Target, 5-formyltetrahydrofolate cyclo-ligase from Bacteroidota: MIKSEIRKQFKQQRQALTEKDVNVFQDLMLIQFQELHLPYIQFLHVYIPMPSSKEPDPAPLVDWMRFRDLGLNIVYSKIIDSDCSMQHFISDDTTEFDLNQYGIPEPMGGIEIKAGQIDAAIIPLLAFDNIGNRVGYGKGYYDRFLANCRADVLKIGLSFFPPVSSIDDIENFDKKLDFCITPERVYAF

Starting minibinder: MSKQEEVRELFRKLMKGVKYSDEEVVRMLKEIGVEDLAEVYEKVGPSRFVNFLSEAFADGRLDDLDD

Co-folded model of the target and the binder:
Amino acid sequence: MIKSEIRKQFKQQRQALTEKDVNVFQDLMLIQFQELHLPYIQFLHVYIPMPSSKEPDPAPLVDWMRFRDLGLNIVYSKIIDSDCSMQHFISDDTTEFDLNQYGIPEPMGGIEIKAGQIDAAIIPLLAFDNIGNRVGYGKGYYDRFLANCRADVLKIGLSFFPPVSSIDDIENFDKKLDFCITPERVYAF
Amino acid sequence: MSKQEEVRELFRKLMKGVKYSDEEVVRMLKEIGVEDLAEVYEKVGPSRFVNFLSEAFADGRLDDLDD
């Protein structure tokens, strides 16, 4: 199957899940993740799921990681301006907005970090295969994000579903996963 | 205006630093009909919501808002 066909199929499969299905899958994925031995991670990029899209929610995994390591920093990113550059931030205890001298709100917190400081990323996907290729939402954002990270950044996918048998239109610049967490097992690539 | 266009306009205002209360942002998102995004805003707050929208638009995760 090509990526566009896979996207349509897996969006439909997600929408067929009940809230009970999602909750059970989330619990099982946490158990699978707890059995995984990861290298030390200080800076972790995480996506925020859309509730109605039935996306896997990384929050329970992140909460477990923070419980085990209070020094874990969550990285959030944004695209800045027309050149499509990316900035990366970690929050501090006092991230608030305040007015500048012209009455315009500016963020009061957040420490900018370099892409090379990111140790791991939890990446949204619709599907993956047995060799770590992934199918995203089609705009290539995370391939560009990962291209700016260091070569050994840990790439972690979350999926409610087992891998697909093949992806016919993989491109040379597509970034592979290192792990994918599913309800039934962790896939390592 | 479509839901996606209305959310993108709100995103532009937030990026320019237009000040809204939390209640105002949640109300605007609900009036647009994107209660999922209002839930995200309540969970993560204004700064992380801007980052979320930035990435979600770039990734294509908001392309289905009008479906």
């Amino acid at each position: 199957m090509i990526k566009s066909e896979i996207r349509k199929q897996f969006k439909q499969q997600r929408q067929a899940l009940t809230e009970k299905d999602v909750n059970v899958f989330q619990d099982l994925m946490l158990i699978q993740f707890q059995e995984l031995h990861l290298p030390y991670i200080q800076f972790l990029h995480v996506y925020i799921p859309m509730p109605s899209s039935k996306e896997p929610d990384p929050a329970p995994l992140v909460d477990w990681m923070r419980f085990r390591d209070l020094g874990l920093n969550i990285v959030y990113s944004k695209i800045i301006d027309s050149d499509c550059s990316m900035q990366h931030f970690i929050s501090d205890d006092t991230t608030e907005f305040d007015l500048n001298q012209y009455g315009i709100p500016e963020p009061m917190g957040g420490i900018e970090i370099k892409a090379g400081q990111i140790d791991a990323a939890i990446i949204p996907l619709l599907a993956f295969d047995n060799i770590g290729n992934r199918v995203g939402y089609g705009k290539g954002y995370y391939d560009r994000f990962l291209a700016n990270c260091r070569a050994d950044v840990l790439k972690i996918g979350l999926s409610f579903f087992p891998p697909v048998s093949s992806i016919d239109d993989i491109e040379n610049f597509d970034k592979k996963l290192d792990f994918c967490i599913t309800p039934e097992r962790v896939y390592a690539f | 205006m479509s839901k996606q266009e209305e959310v993108r306009e709100l995103f532009r205002k937030l990026m320019k630093g237009v000040k809204y209360s939390d209640e105002e942002v949640v109300r605007m998102l609900k009036e647009i009909g994107v209660e999922d995004l209002a839930e995200v805003y309540e969970k993560v707050g204004p700064s992380r919501f801007v980052n979320f929208l930035s990435e979600a638009f770039a990734d294509g995760r908001l392309d289905d808002l009008d479906d």

The site combines the target's loop from Ile48 to Ser52, a strand carrying Tyr76 to Ile79, and a stretch from Tyr137 to Tyr142. The binder meets it with helices 3 and 4 and its C-terminal tail. All structures and binding outcomes here come from a prediction model, and none has been measured in an assay. Each mutant is compared with the parent, the best design so far, and edited positions always belong to the binder.

## Mutant 1: M15Q, S47R

Met15 grazes target Ile79, while Ser47 has no lasting contact. Predicted binding is essentially unchanged, and the parent stays. Arg47 reaches the backbone of target Met108 with a hydrogen bond and rests on Gly109, but the pair of edits brings no net gain.

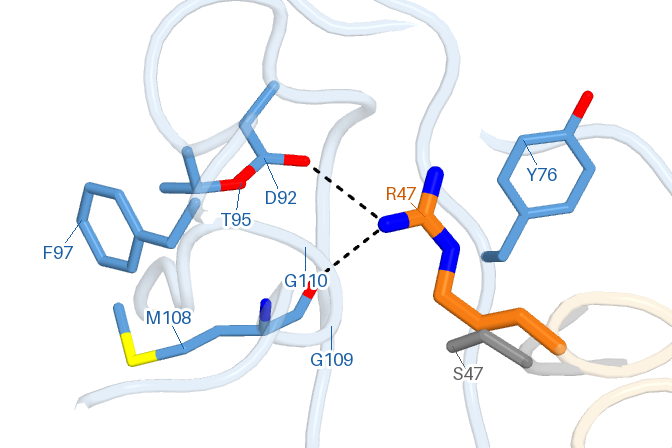
S47R near target Met108 and Gly109, with the old side chain gray, the new one orange and target residues blue. Here and below, any dashes link polar atoms that lie close in one sampled model; a bond that most other predictions lack is treated as absent in the text.

## Mutant 2: F52E, R61F

Phe52 lies against target Ile48 and Met50. Arg61, in the tail, bonds to the target's Ile48 backbone, pairs with its Glu55 and leans on its Tyr137. Predicted binding is greatly reduced, with no reliable placement of the binder. Phenylalanine can make neither of arginine's polar bonds, a plausible cause, though position 52 also changes.

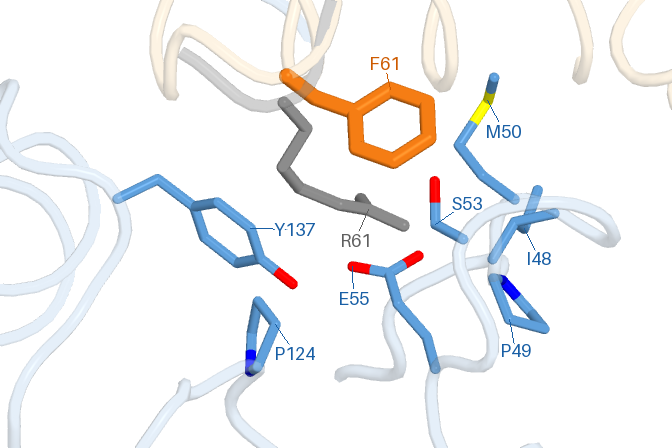
R61F overlaid on the parent's pose, near target Ile48, Glu55 and Tyr137.

## Mutant 3: N51R, D59V

Asn51 sits against target Tyr76, Ser77 and Lys78, and Asp59 against target Tyr141 and Tyr142. The edits are expected to hurt. Arg51 reaches target Ser91 and Phe97, and Val59 adds target Tyr137, but the binder shifts and its Ser54 loses a hydrogen bond to the target's Ile79 backbone. The long arginine may push helix 4 out of place.

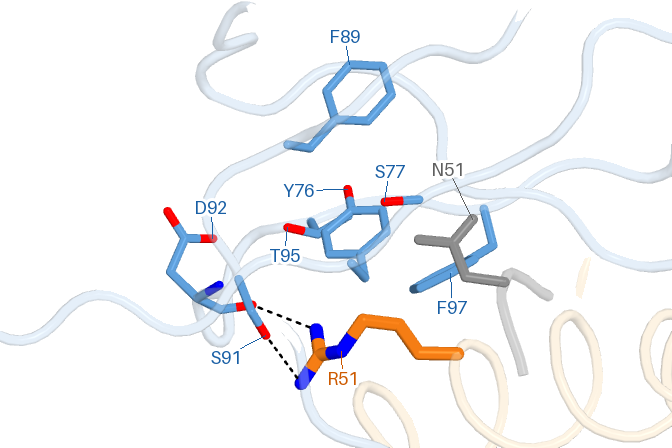
N51R near target Tyr76, Ser91 and Phe97.

## Mutant 4: S47R, N51A

Both positions lie on helix 4, with Ser47 free and Asn51 against the target strand. Predicted binding is improved, and this mutant becomes the parent. Arg47 hydrogen-bonds to target Tyr76 and the Met108 backbone, while Ala51 fits against target Tyr76 and Lys78. Since S47R brought no gain alongside M15Q, the small, helix-friendly alanine may matter more, though it is not tested alone.

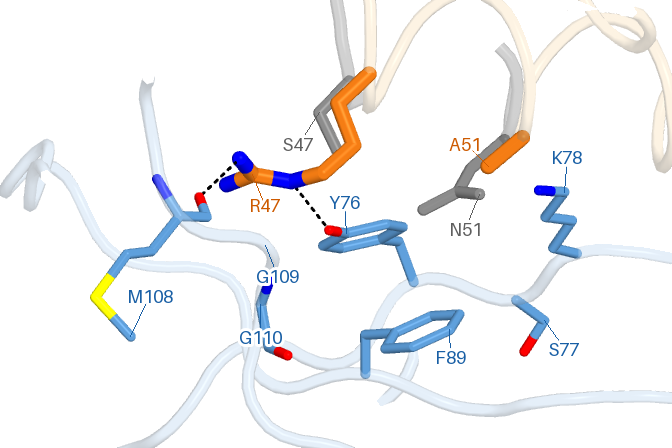
N51A and S47R near target Tyr76, Lys78 and Met108.

## Mutant 5: K19R, A58G

Lys19 is in a loop with no persistent target contact, and Ala58 on helix 4 rests on target Tyr141. Predicted binding is much weaker. Arg19 finds no partner, and Gly58 only brushes target Lys139, Gly140 and Tyr141. Glycine probably costs both a snug methyl contact and helix stability.

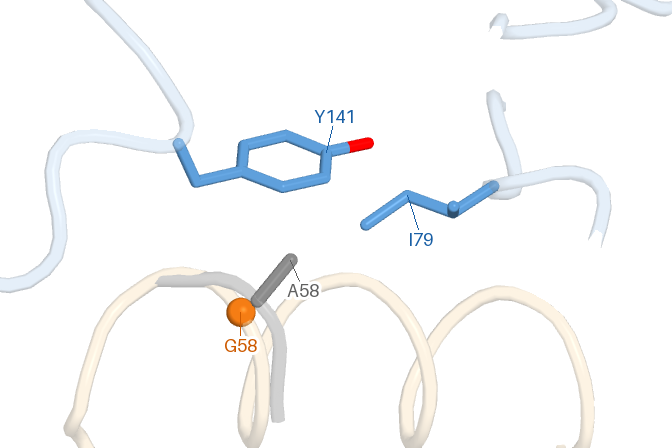
A58G near target Ile79 and Tyr141.

## Mutant 6: E39Q, F52E

Glu39 on helix 3 touches target Pro51, and Phe52 covers target Ile48 and Met50. The pair is predicted to be harmless, and the parent is retained. Glu52 keeps the Ile48 contact and Arg47 gains a salt bridge to target Asp92, perhaps offsetting a looser helix 3. This tolerance points toward R61F as the larger problem in mutant 2.

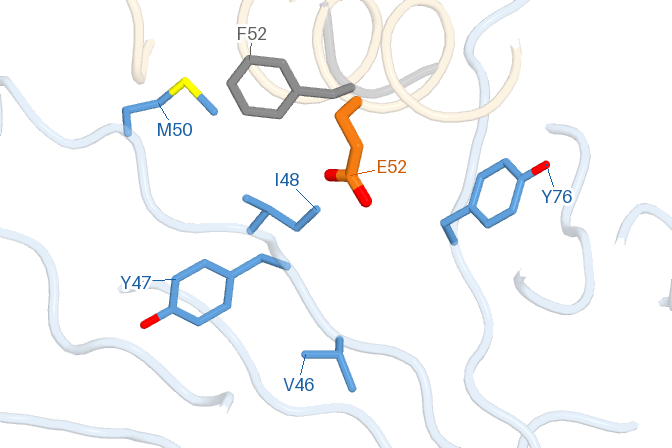
F52E near target Ile48 and Met50.

## Mutant 7: R47L, A58P, L65F

Arg47 bonds to target Tyr76 and Met108, Ala58 meets target Tyr141, and Leu65 skims target Met50. These edits are predicted to diminish binding sharply, leaving no dependable pose. Proline lacks the amide hydrogen that a helix needs and may distort helix 4, but the loss of arginine's bonds could also contribute.

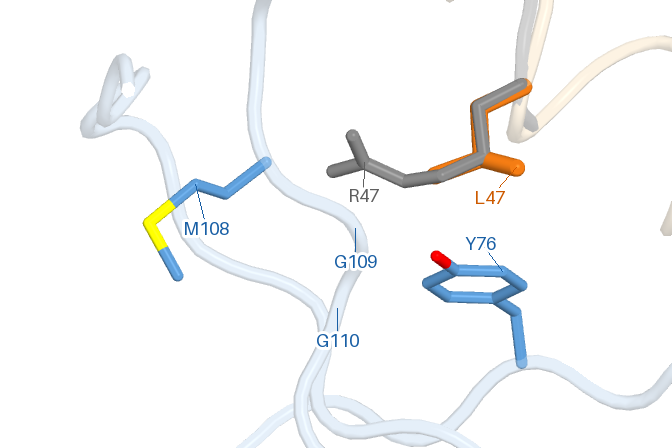
R47L overlaid on the parent's pose, near target Tyr76 and Met108.

## Mutant 8: A51L, G60K

Ala51 nestles against target Tyr76 and Lys78, while Gly60 lightly touches target Tyr137 and Lys139. Predicted binding is far weaker, and the model cannot place the binder with confidence. Leucine may crowd the strand, or lysine may restrict the turn into the tail while bringing positive charge near target Lys139.

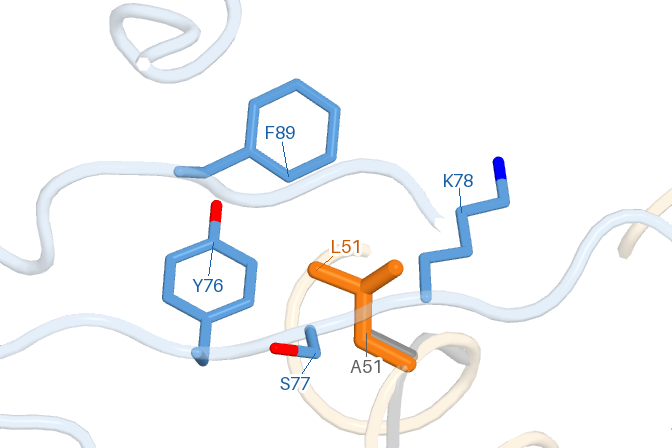
A51L overlaid on the parent's pose, near target Tyr76 and Lys78.

## Mutant 9: F11M, E55I, R61H

Phe11 grazes target Asp81. The binder's Glu55 hydrogen-bonds to target Tyr141 and Tyr142, and Arg61 grips the target's Ile48 backbone and Glu55. Predicted binding is reduced. Met11 has no stable contact, and Ile55 lies against both tyrosines without bonding to them. His61 hydrogen-bonds to target Glu55 but misses the backbone. Added nonpolar contact apparently cannot replace the lost polar bonds.

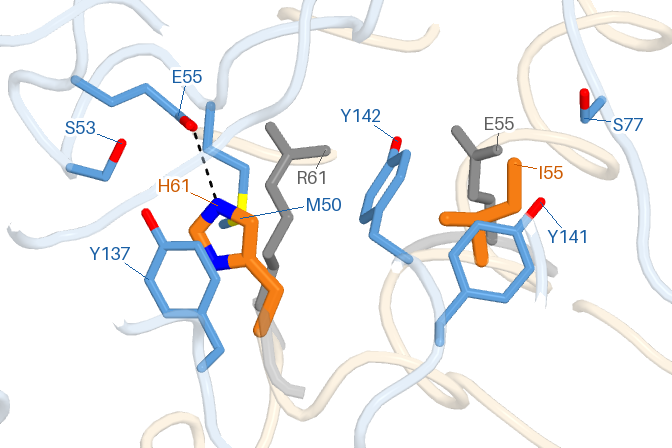
E55I and R61H near target Glu55, Tyr137, Tyr141 and Tyr142.

## Mutant 10: F11R, E55A, L62I

Phe11 is at the edge near target Asp81, binder Glu55 holds the two tyrosines, and Leu62 touches target Met50. The combination is expected to hurt badly. Arg11 forms a salt bridge with Asp81, but Ala55 merely touches Tyr141, Ile62 leaves Met50, and binder Ser54 loses its backbone partner. A peripheral charge pair seems a poor exchange for these central contacts.

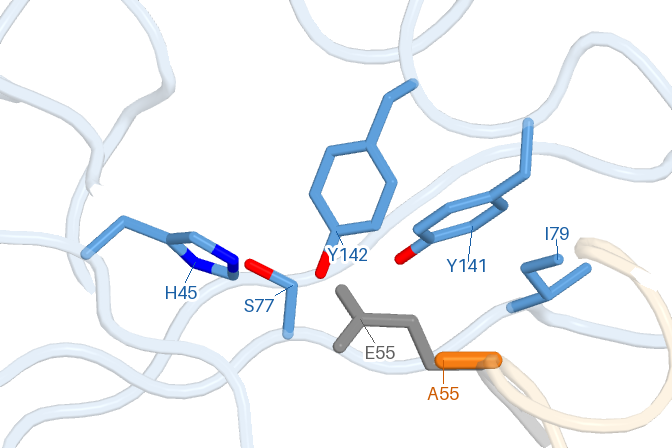
E55A near target His45, Tyr141 and Tyr142.

## Mutant 11: S54A, A58N

Ser54 hydrogen-bonds to the backbone of target Ile79, and Ala58, a helical turn later, abuts target Tyr141. Predicted binding is greatly reduced, and no convincing complex emerges. Alanine removes the bonding hydroxyl, while asparagine puts a larger, polar group where a methyl fits. Either could be responsible.

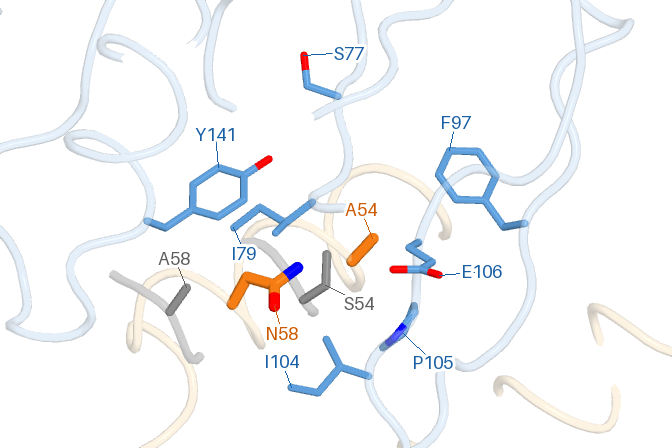
A58N and S54A near target Ile79 and Tyr141.

## Mutant 12: S54L, E55T, D63E

The binder's Ser54 and Glu55 bond to the target's Ile79 backbone and tyrosine pair, respectively, and Asp63 forms a salt bridge with target Lys139. The edits are predicted to be very harmful, and the pose becomes uncertain. D63E preserves charge, so suspicion falls on leucine, which has no hydroxyl, and threonine, which lacks glutamate's reach.

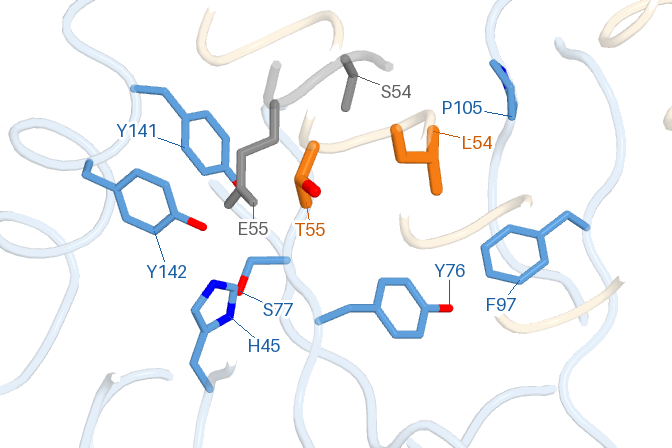
E55T and S54L near target Ser77, Tyr141 and Tyr142.

## Mutant 13: R47Y, G60I

Arg47 extends to target Tyr76, Met108 and Gly109, and Gly60 lies just beside target Tyr137 and Lys139. Predicted binding is much weaker, with no trustworthy pose. Serine also supports a complex at 47, so arginine is not essential. As in mutant 8, the turn at 60 may need glycine's backbone freedom, although tyrosine's bulk could interfere too.

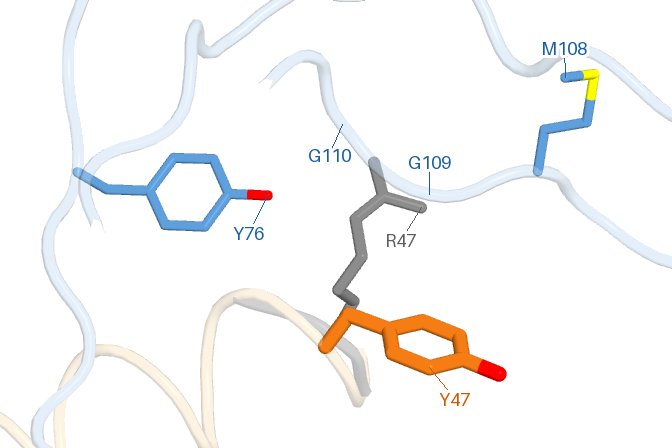
R47Y overlaid on the parent's pose, near target Tyr76 and Met108.

## Mutant 14: F52L, S54D

Phe52 contacts target Ile48 and Met50, while Ser54 bonds to the target's Ile79 backbone. A severe reduction in binding is predicted, without a well-defined complex. Because position 52 can tolerate glutamate, S54D is the likelier cause: aspartate adds charge in a close fit and cannot donate a hydrogen bond as serine does.

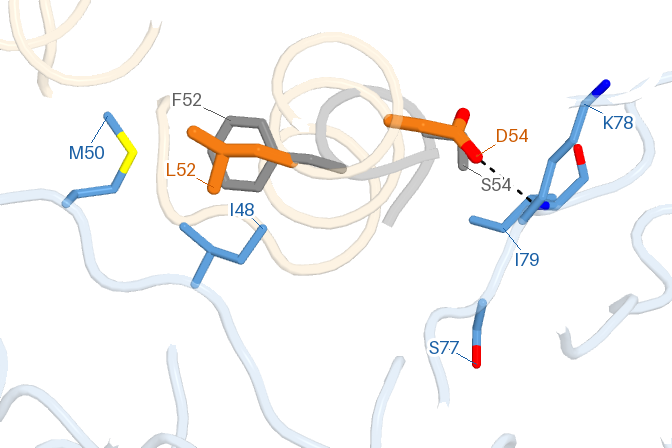
S54D and F52L near target Ile48, Met50 and Ile79.

## Mutant 15: Q4L, L37F, R48V

Gln4 is away from the interface, Leu37 touches target Met50, and Arg48 lies on target Tyr76. These edits are predicted to boost binding, and the mutant becomes the parent. Leu4 stays out of contact, Phe37 spans target Met50 and Pro51, and Val48 meets target Ile48 as well as Tyr76. Fuller coverage of this nonpolar surface is a likely reason, though no edit is isolated.

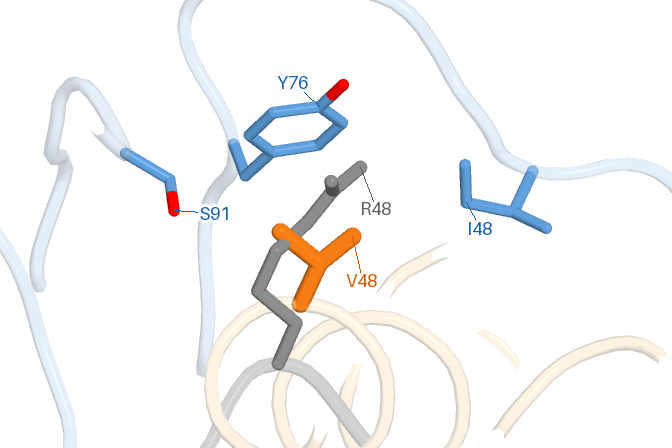
R48V near target Ile48 and Tyr76.

## Mutant 16: K19H, F52D

Lys19 has no regular partner, and Phe52 sits on target Ile48 and Met50. Predicted binding is sharply reduced. His19 touches target Gly103, and Asp52 bonds to the target's Ile48 backbone but gives up Met50. Aspartate, shorter than the glutamate tolerated earlier, may hold its charge too near the nonpolar patch, although the parent differs and K19H may contribute.

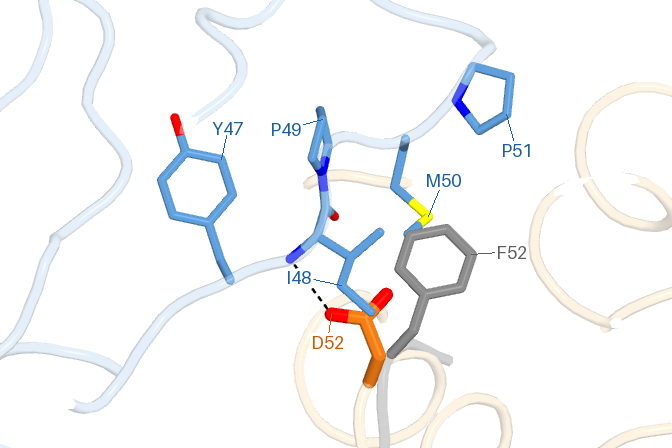
F52D near target Ile48 and Met50.

## Mutant 17: V40P, A51I, A58L

Val40 rests on target Pro51, Ala51 on target Phe89, and Ala58 on target Ile79 and Tyr141. The edits are expected to hurt greatly, and the binder has no credible placement. Proline may disrupt helix 3, while both enlarged side chains probably hold helix 4 away from the target.

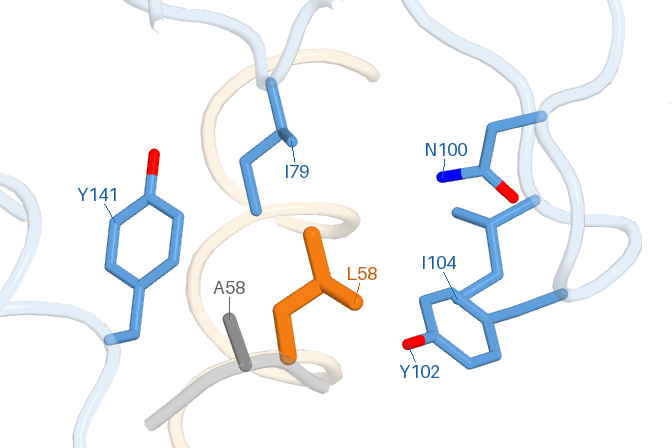
A58L near target Ile79 and Tyr141.

## Mutant 18: F37Y, V48A, A58V

Phe37 covers target Met50 and Pro51, Val48 bridges target Ile48 and Tyr76, and Ala58 meets target Ile79 and Tyr141. Predicted binding is far weaker. Tyr37 loses Pro51 and Ala48 loses Ile48. Val58 keeps its neighbors, but binder Glu55 no longer bonds to target Tyr142. Thinner nonpolar coverage and a branched side chain at 58 may both count.

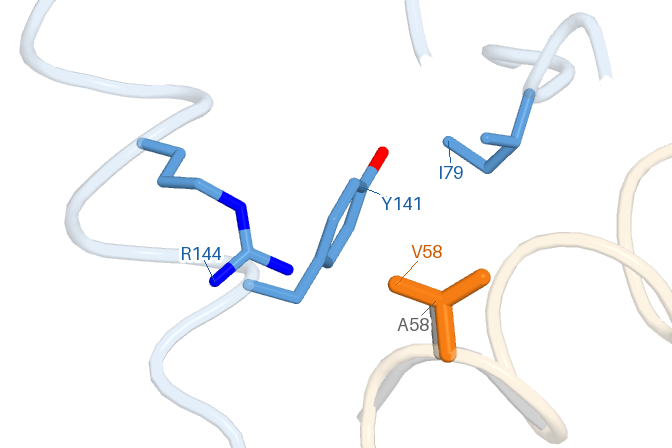
A58V near target Ile79, Tyr141 and Arg144.

## What the target asks of a binder

The best design is mutant 15, which carries Q4L, L37F, S47R, R48V and N51A. Its interface is modelled with confidence, and its predicted binding is much stronger than that of the start.

Final sequence: MSKLEEVRELFRKLMKGVKYSDEEVVRMLKEIGVEDFAEVYEKVGPRVFVAFLSEAFADGRLDDLDD

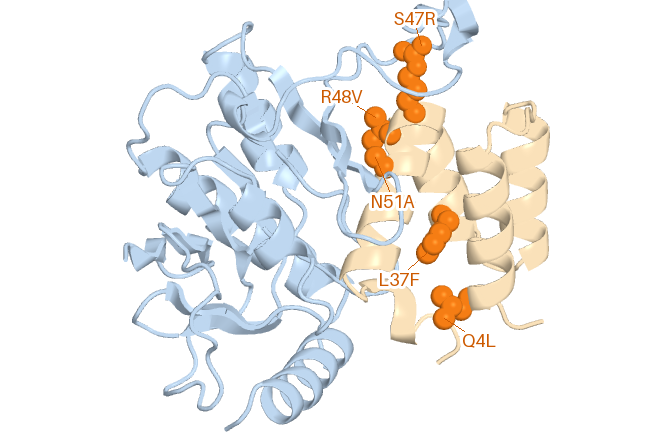
The final complex, with the target pale blue, the binder pale orange and side chains that differ from the start as orange spheres.

The predictions favor nonpolar cover for target Ile48, Met50, Pro51 and Tyr76, supplied by the binder's Phe37, Val40, Val48, Phe52 and Leu62. Position 52 has some latitude, and Arg47 is a useful fit rather than a demonstrated requirement. Where helix 4 approaches the target closely, alanine is preferred at 51 and 58, and the following turn appears to suit Gly60.

They also favor keeping the polar anchors. Binder Ser54 bonds to the target's Ile79 backbone, and binder Glu55 to target His45, Tyr141 and Tyr142. Arg61 holds the target's Ile48 backbone and Glu55, while Asp63 and Asp64 pair with target Lys139 and Lys11.

Since every mutant combines edits, these preferences remain inferences. The changes to avoid are bulk at 51, 58 or 60, glycine at 58, proline in the contacting helices, aspartate at 52, and replacements that strip the hydrogen bonds from 54, 55 or 61.